The target is Gp42, a protein from Mycobacterium avium. The site is mostly helical, with a hydrophobic patch formed by methionine, leucine, phenylalanine and tryptophan side chains and several acidic residues around it. The binder is an antibody Fv. All structures and outcomes here are model predictions, and none comes from an experiment.

Target sequence: MCRPTLCWNADNVAMLMEFRDIRNRAALAKAINWPRTTVYRSFNEDWSGRVRMEVLVAMSVTFDVPIGWLVLDPQER

Starting design: VH: EVQLVESGGGLVQPGGSLRLSCAASGFTLSSYAMHWVRQAPGKGLEWVASIWPKLGSTSYADSVKGRFTISADTSKNTAYLQMNSLRAEDTAVYYCARLEPIESPRGTPFFLLLYWGQGTLVTVSS VL: DIQMTQSPSSLSASVGDRVTITCRASQSIYNFLAWYQQKPGKAPKLLIYSASTLQSGVPSRFSGSRSGTDFTLTISSLQPEDFATYYCQQYFQLFRLTFGQGTKVEIK

In silico complex, binder last:
Amino acid sequence: MCRPTLCWNADNVAMLMEFRDIRNRAALAKAINWPRTTVYRSFNEDWSGRVRMEVLVAMSVTFDVPIGWLVLDPQER
Amino acid sequence: EVQLVESGGGLVQPGGSLRLSCAASGFTLSSYAMHWVRQAPGKGLEWVASIWPKLGSTSYADSVKGRFTISADTSKNTAYLQMNSLRAEDTAVYYCARLEPIESPRGTPFFLLLYWGQGTLVTVSS
Amino acid sequence: DIQMTQSPSSLSASVGDRVTITCRASQSIYNFLAWYQQKPGKAPKLLIYSASTLQSGVPSRFSGSRSGTDFTLTISSLQPEDFATYYCQQYFQLFRLTFGQGTKVEIK
Repeated sequence: MCRPTLCWNADNVAMLMEFRDIRNRAALAKAINWPRTTVYRSFNEDWSGRVRMEVLVAMSVTFDVPIGWLVLDPQER
Repeated sequence: EVQLVESGGGLVQPGGSLRLSCAASGFTLSSYAMHWVRQAPGKGLEWVASIWPKLGSTSYADSVKGRFTISADTSKNTAYLQMNSLRAEDTAVYYCARLEPIESPRGTPFFLLLYWGQGTLVTVSS
Repeated sequence: DIQMTQSPSSLSASVGDRVTITCRASQSIYNFLAWYQQKPGKAPKLLIYSASTLQSGVPSRFSGSRSGTDFTLTISSLQPEDFATYYCQQYFQLFRLTFGQGTKVEIK
């Protein structure tokens, strides 16, 4: 496939989750006020996965971090 | 009080192996990401490897990938750097450091190397 | 990897001089930039994080600034105890850290 895939920066996300005492994806869903199904489709248990835009925006706003910090830049891989 | 103590440095022949230890006290090592940073004599700082034991995540600088292995023993609260196939350019003081979460005045989290050990010297020489 | 290009590699200045050290990131790192001071035989000491925020206990003569991917450490009035090597370090990628090459500051 030629389409680029935007992926979470799992290391940065995992560190953020530990800092905010968010133990799992269900806790994240509660913290950002989105359904668990939406978060589970975007995140694996290790905080890797494909970015869903609504989750990205919610995380950036909720945790006051730039969106670019939460994702892997496909051009810098 | 947070303390990090490196040990295991010494003189080793090229092609040899050495294991460095970073003993942690004052915190639970498995709750933090740990880094090894080295400094060749008269040279700058170079990041070497990272581990976050809780997630099982490891990463390595290209200069050491395939030769060095970072690990942690949670029962001993100690991180390790196994160094194989050592080369003269691996000669350096090796520091371990903890990635520290710091909350900025605006509440934005930052993750910095605040706590460093004293360093342990590795010399790779015939 | 994110390259950090630091300049100058060394400088010599008199007590009281204003000293400026620069660091350029190879990509946007926002304000995820720290400055360290290292004296001979010692581990690095954090001076500045978030590009411009002074760590506790750091004298106010130290300041940091950012313009895009260019970062500056300034010592407004150099003191004898500021003889050291200074490093920038990006922490935008938490498990792929990179440092600038260092700037050795020598006092005449």

Numbering runs sequentially along each chain rather than by an antibody convention. Binder residues are marked heavy-chain or light-chain, and unmarked residues belong to the target. At the start, CDR-H3 lies over Met15, Leu16 and Phe19, CDR-H2 meets Ala14, Met15 and Glu18, and the light-chain loops cover the region around Asn12, Pro66 and Trp69. Each trial is made from, and compared with, the baseline, meaning the best design so far.

Problem 1. If a variant with light-chain Gln27His and Phe95Tyr were made, would it lose grip on the target?

Solution. No, its predicted grip stays about the same. In CDR-L1, light-chain Gln27 rests against Glu76, which the histidine only grazes. In CDR-L3, the tyrosine lies against Asp11 and Met15 just as the phenylalanine does, and its hydroxyl gains no hydrogen bond to the target. The starting design remains the baseline.

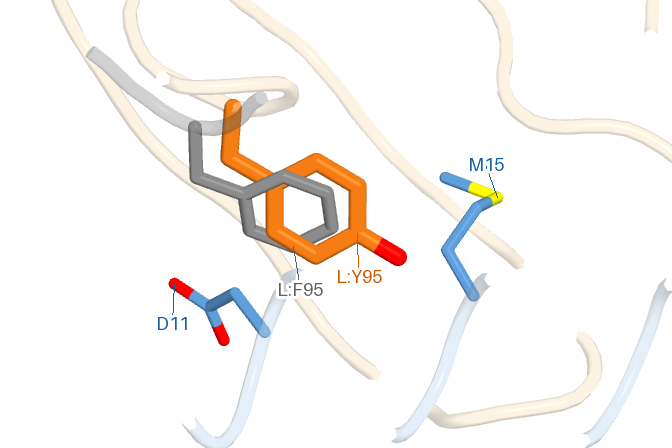
Light-chain Phe95Tyr beside Asp11 and Met15, with the old side chain gray, the new one orange and target residues blue. Dashes in these pictures mark polar contacts in a single prediction; a bond that most other predictions lack is treated as absent in the text.

Problem 2. Would you expect heavy-chain Leu99Val with light-chain Tyr30Ala to loosen this binder's hold?

Solution. Yes, the modelled hold loosens, and the pair is dropped. Heavy-chain Leu99 in CDR-H3 contacts Met15, while light-chain Tyr30 in CDR-L1 covers Pro66 and Gly68. Both replacements are smaller and may leave hydrophobic surface uncovered. The variant has no reliable pose, however, and either mutation could be responsible.

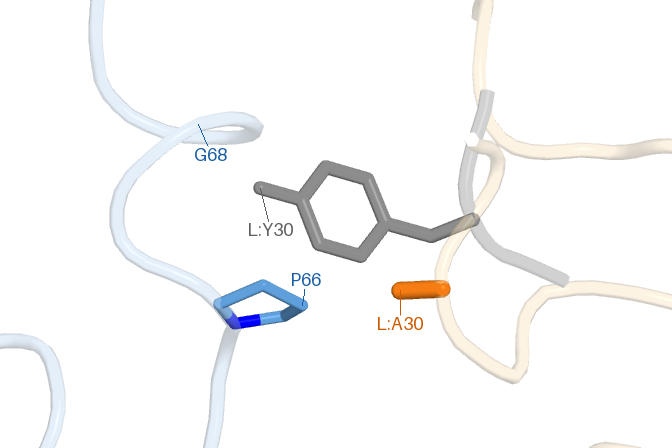
Light-chain Tyr30Ala with Pro66 and Gly68.

Problem 3. What happens to binding when the binder carries heavy-chain Glu103Lys and light-chain Phe92Leu?

Solution. Binding is predicted to deteriorate, so the baseline stands. Heavy-chain Glu103 in CDR-H3 lies against Phe19. Light-chain Phe92 in CDR-L3 contacts Gly68 and Trp69, and its backbone hydrogen-bonds to Asn12 and Trp69. The variant cannot be placed with confidence. A charge reversal near Arg20 and the loss of an aromatic ring are both plausible costs.

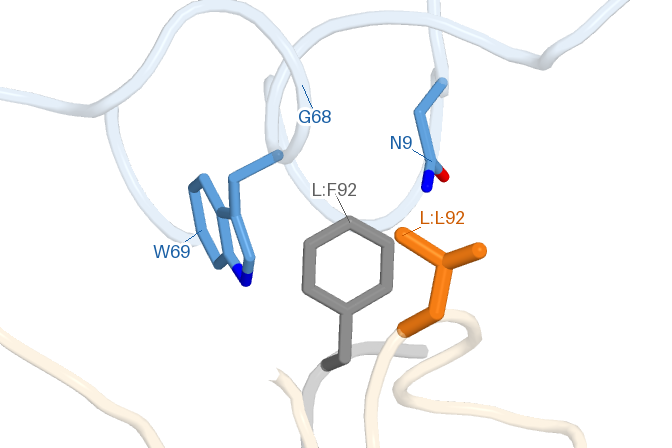
Light-chain Phe92Leu with Asn9, Gly68 and Trp69.

Problem 4. True or false: heavy-chain Lys54Arg with Pro109Tyr makes this a weaker binder.

Solution. True, it is computed to be weaker, and neither mutation is kept. Heavy-chain Lys54 in CDR-H2 forms a salt bridge with Glu18, and heavy-chain Pro109 in CDR-H3 nestles against Leu16, Phe19 and Val65. Arginine preserves the charge, whereas tyrosine adds bulk and removes proline's restraint on the loop. That makes the tyrosine the likelier culprit, though the pair is not separated and its pose is uncertain.

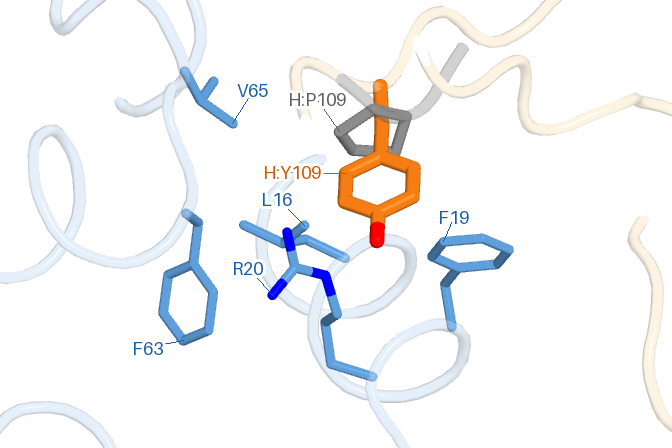
Heavy-chain Pro109Tyr among Leu16, Phe19, Arg20, Phe63 and Val65.

Problem 5. Would a variant with heavy-chain Lys54Asn and light-chain Phe95Tyr lose grip on the target?

Solution. Yes, its predicted grip loosens sharply, and the baseline is unchanged. No dependable pose emerges, but asparagine is short and neutral and cannot reproduce the lysine's salt bridge with Glu18. Light-chain Phe95Tyr, beside Asp11 and Met15, is tolerated in trial 1, so suspicion falls mainly on losing the lysine.

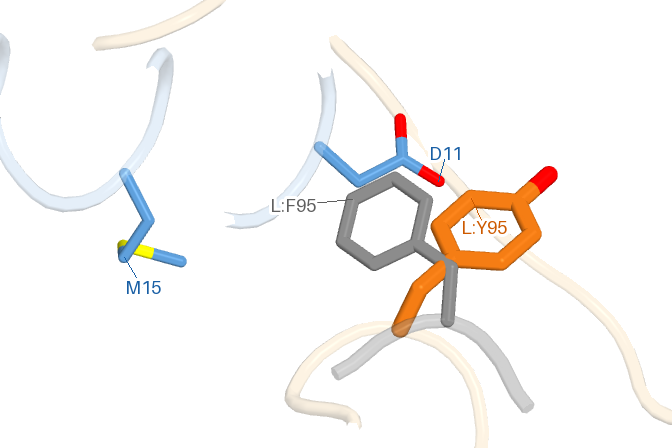
Light-chain Phe95Tyr next to Asp11 and Met15.

Problem 6. Would you expect light-chain Gln27Arg with Leu94Thr to loosen the hold?

Solution. No, the pair is predicted to tighten it and becomes the baseline. Light-chain position 27 trades contact with Glu76 for contact with Arg77. In CDR-L3, light-chain Leu94 touches Asn12, Met15 and Trp69. The threonine gives up Trp69, keeps Met15 and hydrogen-bonds to Asn12 through both backbone and side chain. A small hydroxyl group suits an amide neighbor, but the gain cannot be assigned to either mutation alone.

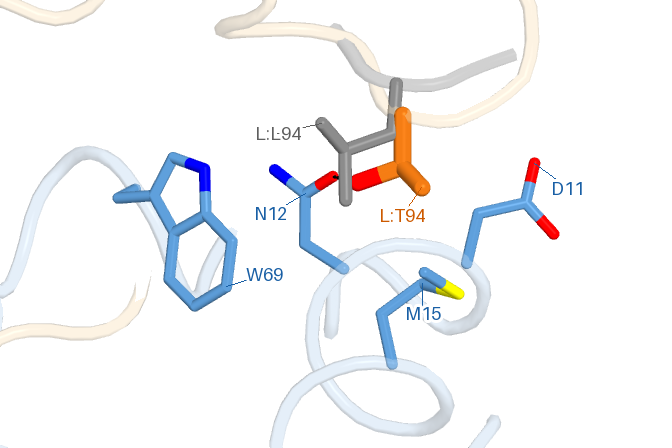
Light-chain Leu94Thr with Asp11, Asn12, Met15 and Trp69.

Problem 7. What happens to binding with heavy-chain Thr108Lys and light-chain Phe32Tyr?

Solution. Predicted binding improves, and both mutations join the baseline. In CDR-H3, heavy-chain Thr108 hydrogen-bonds to the backbone and side chain of Asp64. The lysine keeps the backbone bond, lies along Asp64 and forms a salt bridge with it, while heavy-chain Arg106 loses its own bridge to that residue. In CDR-L1, the tyrosine preserves the ring contacts with Pro66 and Trp69.

Elsewhere, heavy-chain Glu103 gains a salt bridge with Arg20, heavy-chain Phe111 reaches Leu16, and light-chain Tyr30 hydrogen-bonds to the Gly68 backbone. The benefit may come from this wider settling, which either mutation could cause.

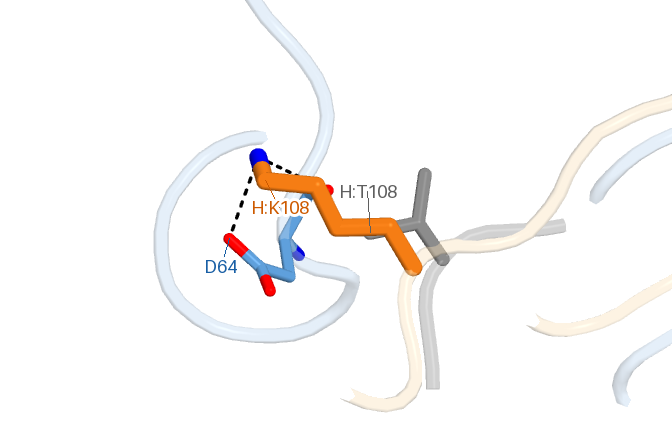
Heavy-chain Thr108Lys beside Asp64.

Problem 8. True or false: heavy-chain Leu55Arg makes this a weaker binder.

Solution. False, the model makes it stronger, and the arginine is carried forward. The CDR-H2 leucine only brushes Ala14. The longer arginine lies against Ala14 and hydrogen-bonds to the backbone of Asp46. This mutation acts alone, and its advantage probably comes from reaching a polar partner that leucine cannot use, on an acidic edge suited to positive charge.

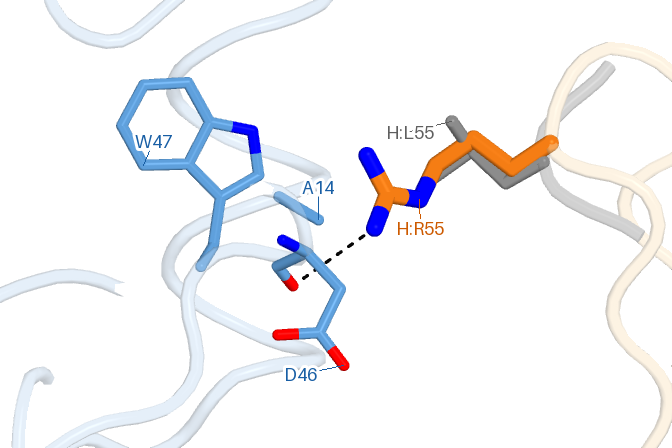
Heavy-chain Leu55Arg with Ala14, Asp46 and Trp47.

Problem 9. If the heavy-chain Trp52Leu variant were made, would it lose grip?

Solution. Yes, its computed grip is much looser, so the tryptophan stays. This CDR-H2 ring spans Ala14, Met15 and Glu18, and leucine keeps only the latter two. Heavy-chain Ala33 now touches Met15, but the salt bridges from heavy-chain Lys54 to Glu18 and heavy-chain Lys108 to Asp64 vanish, as does the contact of heavy-chain Phe111 with Leu16. The broad ring apparently helps seat the whole heavy chain against the target.

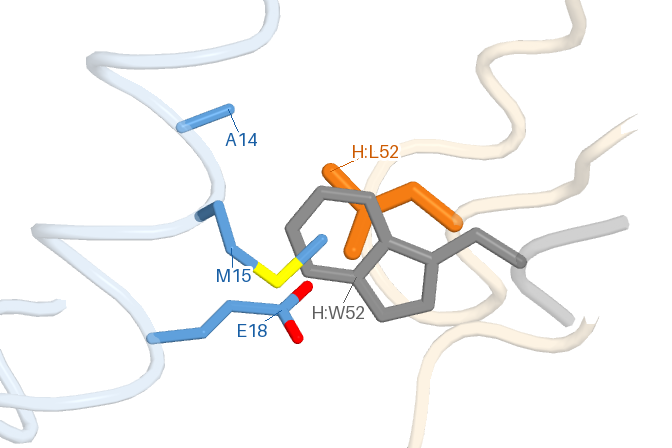
Heavy-chain Trp52Leu against Ala14, Met15 and Glu18.

Problem 10. Would you expect heavy-chain Phe110His with light-chain Gln93Asn to loosen the hold?

Solution. No, the modelled hold tightens, and this variant becomes the baseline. Heavy-chain position 110 in CDR-H3 has no persistent target contact with either side chain. In CDR-L3, the glutamine grazes Asn12 and the asparagine grazes Asn9 and Asn12. Light-chain Arg27 also loses a contact with Asp73. These contacts do not explain the improvement.

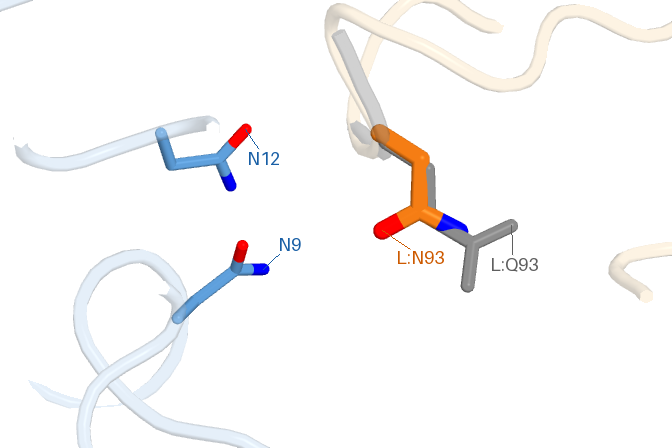
Light-chain Gln93Asn near Asn9 and Asn12.

Problem 11. What happens to binding with light-chain Tyr32Trp and Thr94Tyr?

Solution. Binding is predicted to deteriorate greatly, and both mutations are discarded. The tryptophan still meets Pro66 and Trp69. The new tyrosine gives up threonine's hydrogen bonds to Asn12, bonds to the Asp11 backbone instead, and presses against Asp11, Asn12 and Met15. Heavy-chain Pro109 and Phe111 both lose Leu16, and light-chain Tyr30 loses its bond to Gly68. The added bulk may push the binder off its seat, though which ring does so is unresolved.

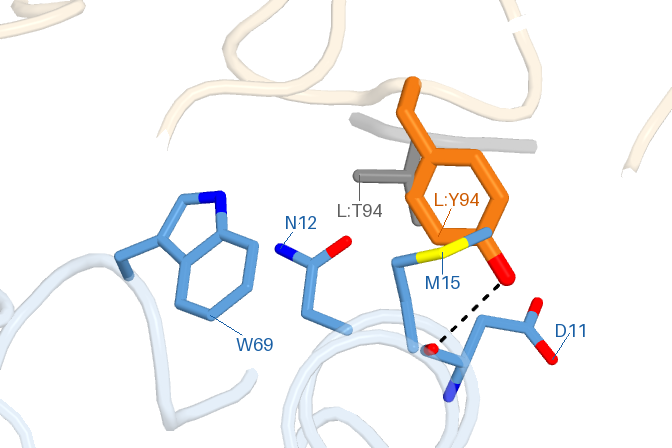
Light-chain Thr94Tyr with Asp11, Asn12, Met15 and Trp69.

Problem 12. True or false: light-chain Thr94Leu with Phe95Leu makes this a weaker binder.

Solution. False; predicted binding hardly shifts, and the baseline stays. Light-chain Leu94 keeps the backbone bond to Asn12 and replaces the side-chain bond with packing against Asn12, Met15 and Trp69. Light-chain Leu95 touches Asp11 as the phenylalanine does, suggesting that a ring is unnecessary there. Light-chain Arg27 gains contact with Glu76, while heavy-chain Phe111 loses Leu16.

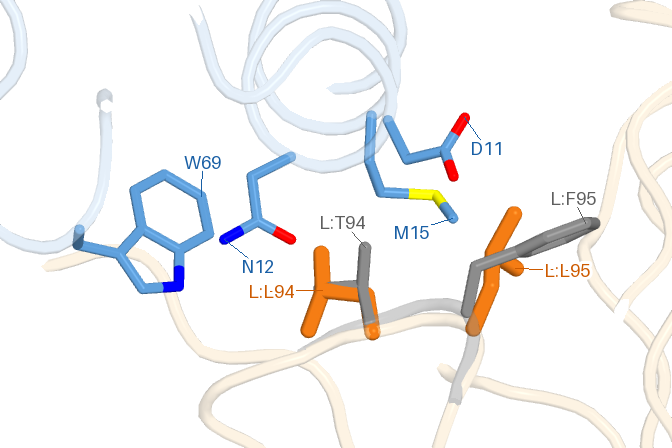
Light-chain Thr94Leu and Phe95Leu with Asp11, Asn12, Met15 and Trp69.

Problem 13. If the light-chain Tyr30Phe variant were made, would it lose grip?

Solution. No, its modelled grip is about the same, and the tyrosine is retained. Phenylalanine still covers Pro66 and Gly68 but lacks the hydrogen bond to the Gly68 backbone. The hydroxyl therefore seems to add little beyond what the ring supplies.

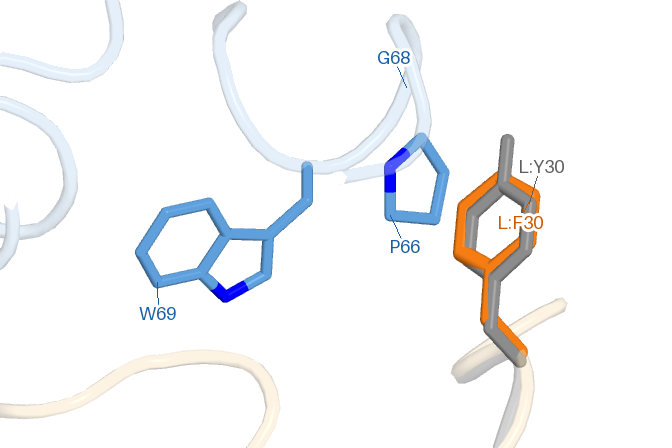
Light-chain Tyr30Phe with Pro66, Gly68 and Trp69.

Problem 14. Would you expect light-chain Phe92Leu alone to loosen the hold?

Solution. No, the predicted hold is essentially unchanged, so the baseline stands. Leucine loses Gly68 but keeps the packing on Trp69 and the backbone bonds to Asn12 and Trp69, which need no ring. Light-chain Asn93 gains a hydrogen bond to Asn9, and light-chain Thr94 touches Met15. This points toward heavy-chain Glu103Lys as the trouble in trial 3, although the baseline there is different.

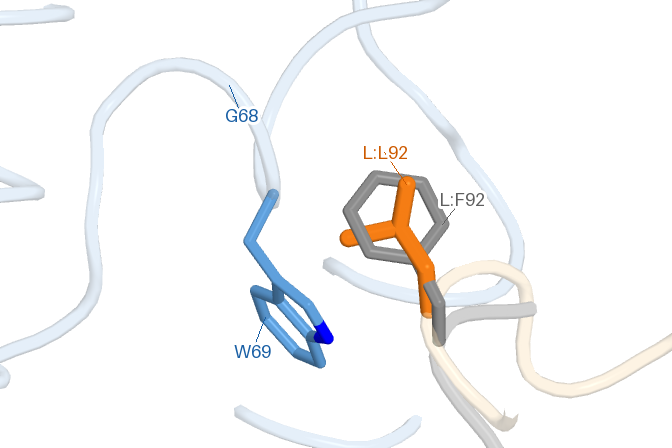
Light-chain Phe92Leu beside Gly68 and Trp69.

Problem 15. What happens to binding with light-chain Thr94Leu alone?

Solution. Binding is expected to stay level, and the threonine remains. Leucine again keeps the backbone bond to Asn12 and exchanges the side-chain bond for packing on Asn12, Met15 and Trp69. Heavy-chain Glu103 gains packing on Arg20, and heavy-chain Phe111 loses Leu16. The polar and hydrophobic options appear to balance, which cautions against crediting threonine alone for trial 6.

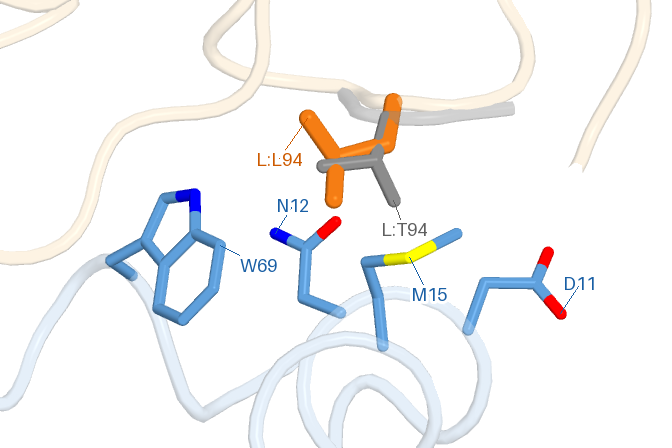
Light-chain Thr94Leu among Asp11, Asn12, Met15 and Trp69.

Problem 16. True or false: light-chain Arg27Ser makes this a weaker binder.

Solution. False; computed binding barely moves, and the baseline is kept. The arginine only skims Asp73 and Glu76, and the serine skims Glu76, while light-chain Thr94 gains contact with Met15. This peripheral position seems to need neither length nor charge. Neither mutation from trial 6 thus appears essential by itself in this baseline.

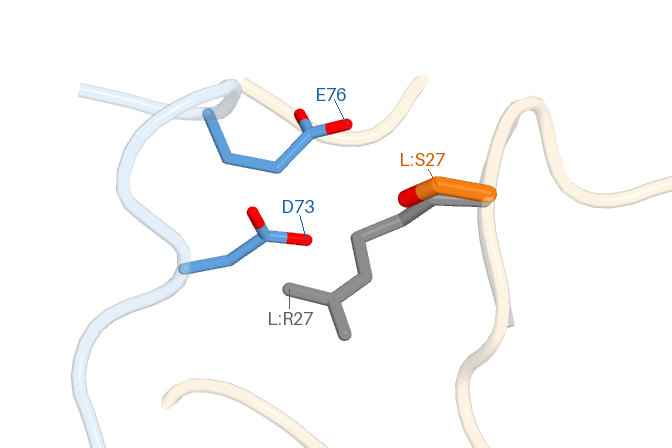
Light-chain Arg27Ser near Asp73 and Glu76.

Problem 17. Would a variant with light-chain Tyr30Arg and Phe92Leu lose grip?

Solution. Yes, its predicted grip loosens drastically, and it is set aside. The arginine keeps Pro66 but loses both packing and hydrogen bonding with Gly68. The leucine retains only its backbone bond to Asn12, losing Gly68 and Trp69. Heavy-chain Phe111 also loses Leu16, and new contacts from light-chain Arg27, Asn93 and Thr94 do not compensate. Since light-chain Phe92Leu is tolerated alone, the likely cause is the arginine, or the removal of both rings from Gly68 at once.

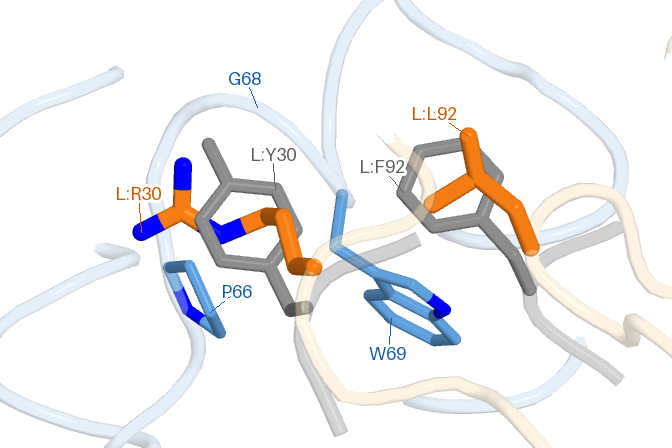
Light-chain Phe92Leu and Tyr30Arg with Pro66, Gly68 and Trp69.

Problem 18. Would you expect heavy-chain Lys108Thr to loosen the hold?

Solution. No, the modelled hold is about the same, and the lysine stays. In this baseline it lies against Asp64 without a salt bridge. Threonine hydrogen-bonds to Asp64 instead, and light-chain Thr94 gains contact with Met15. Positive charge appears optional here, which hints that light-chain Phe32Tyr contributes to the gain in trial 7, though it is never tested alone.

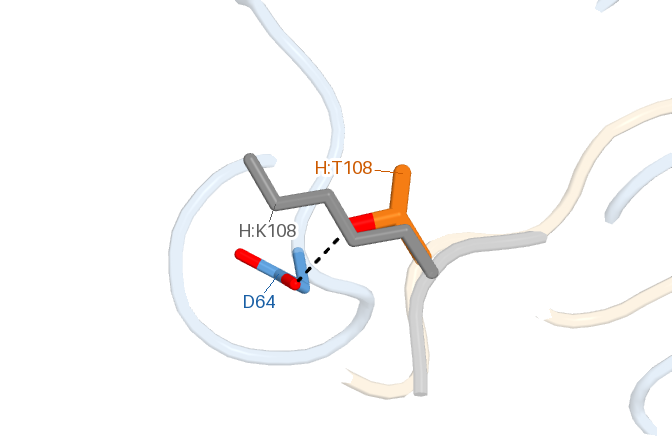
Heavy-chain Lys108Thr next to Asp64.

The best design overall is the one from trial 10. It carries heavy-chain Leu55Arg, Thr108Lys and Phe110His with light-chain Gln27Arg, Phe32Tyr, Gln93Asn and Leu94Thr. It is predicted to bind far better than the starting design, and its interface is modelled with confidence.

Final design: VH: EVQLVESGGGLVQPGGSLRLSCAASGFTLSSYAMHWVRQAPGKGLEWVASIWPKRGSTSYADSVKGRFTISADTSKNTAYLQMNSLRAEDTAVYYCARLEPIESPRGKPHFLLLYWGQGTLVTVSS VL: DIQMTQSPSSLSASVGDRVTITCRASRSIYNYLAWYQQKPGKAPKLLIYSASTLQSGVPSRFSGSRSGTDFTLTISSLQPEDFATYYCQQYFNTFRLTFGQGTKVEIK

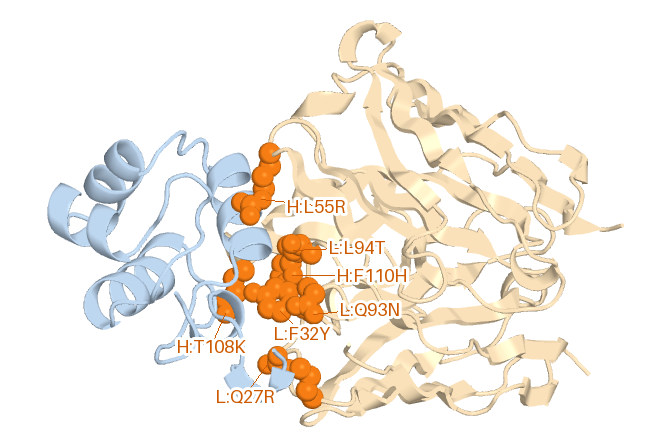
The whole final complex, with the target pale blue, the binder pale orange and side chains that differ from the start as orange spheres.

The predictions favor a binder that covers the hydrophobic patch closely. Heavy-chain Trp52 supplies a broad ring over Ala14, Met15 and Glu18, while heavy-chain Leu99, Pro101, Pro109 and Phe111 together cover Met15, Leu16, Phe19, Val65 and Trp69. Around Pro66, Gly68 and Trp69, the predictions favor tyrosine or phenylalanine at light-chain position 30, tyrosine at light-chain 32, and phenylalanine or leucine at light-chain 92, whose backbone bonds to Asn12 and Trp69.

At the rim they favor complementary charges. Heavy-chain Lys54 pairs with Glu18, and heavy-chain Glu103 with Arg20. Heavy-chain Arg55, the only gain traced to a single mutation, forms a salt bridge with Asp11 and bonds to the Ala10 and Asp46 backbones in the final model. There is more freedom at light-chain positions 27 and 95, in threonine or leucine at light-chain 94, and in lysine or threonine at heavy-chain 108.

The clearest change to avoid is shrinking heavy-chain Trp52 to leucine. On the less certain evidence of paired mutations, the predictions also disfavor losing the ring at light-chain 30, removing the charge at heavy-chain 54, reversing it at heavy-chain 103, and forcing larger aromatic side chains into heavy-chain 109 or light-chain 32 and 94.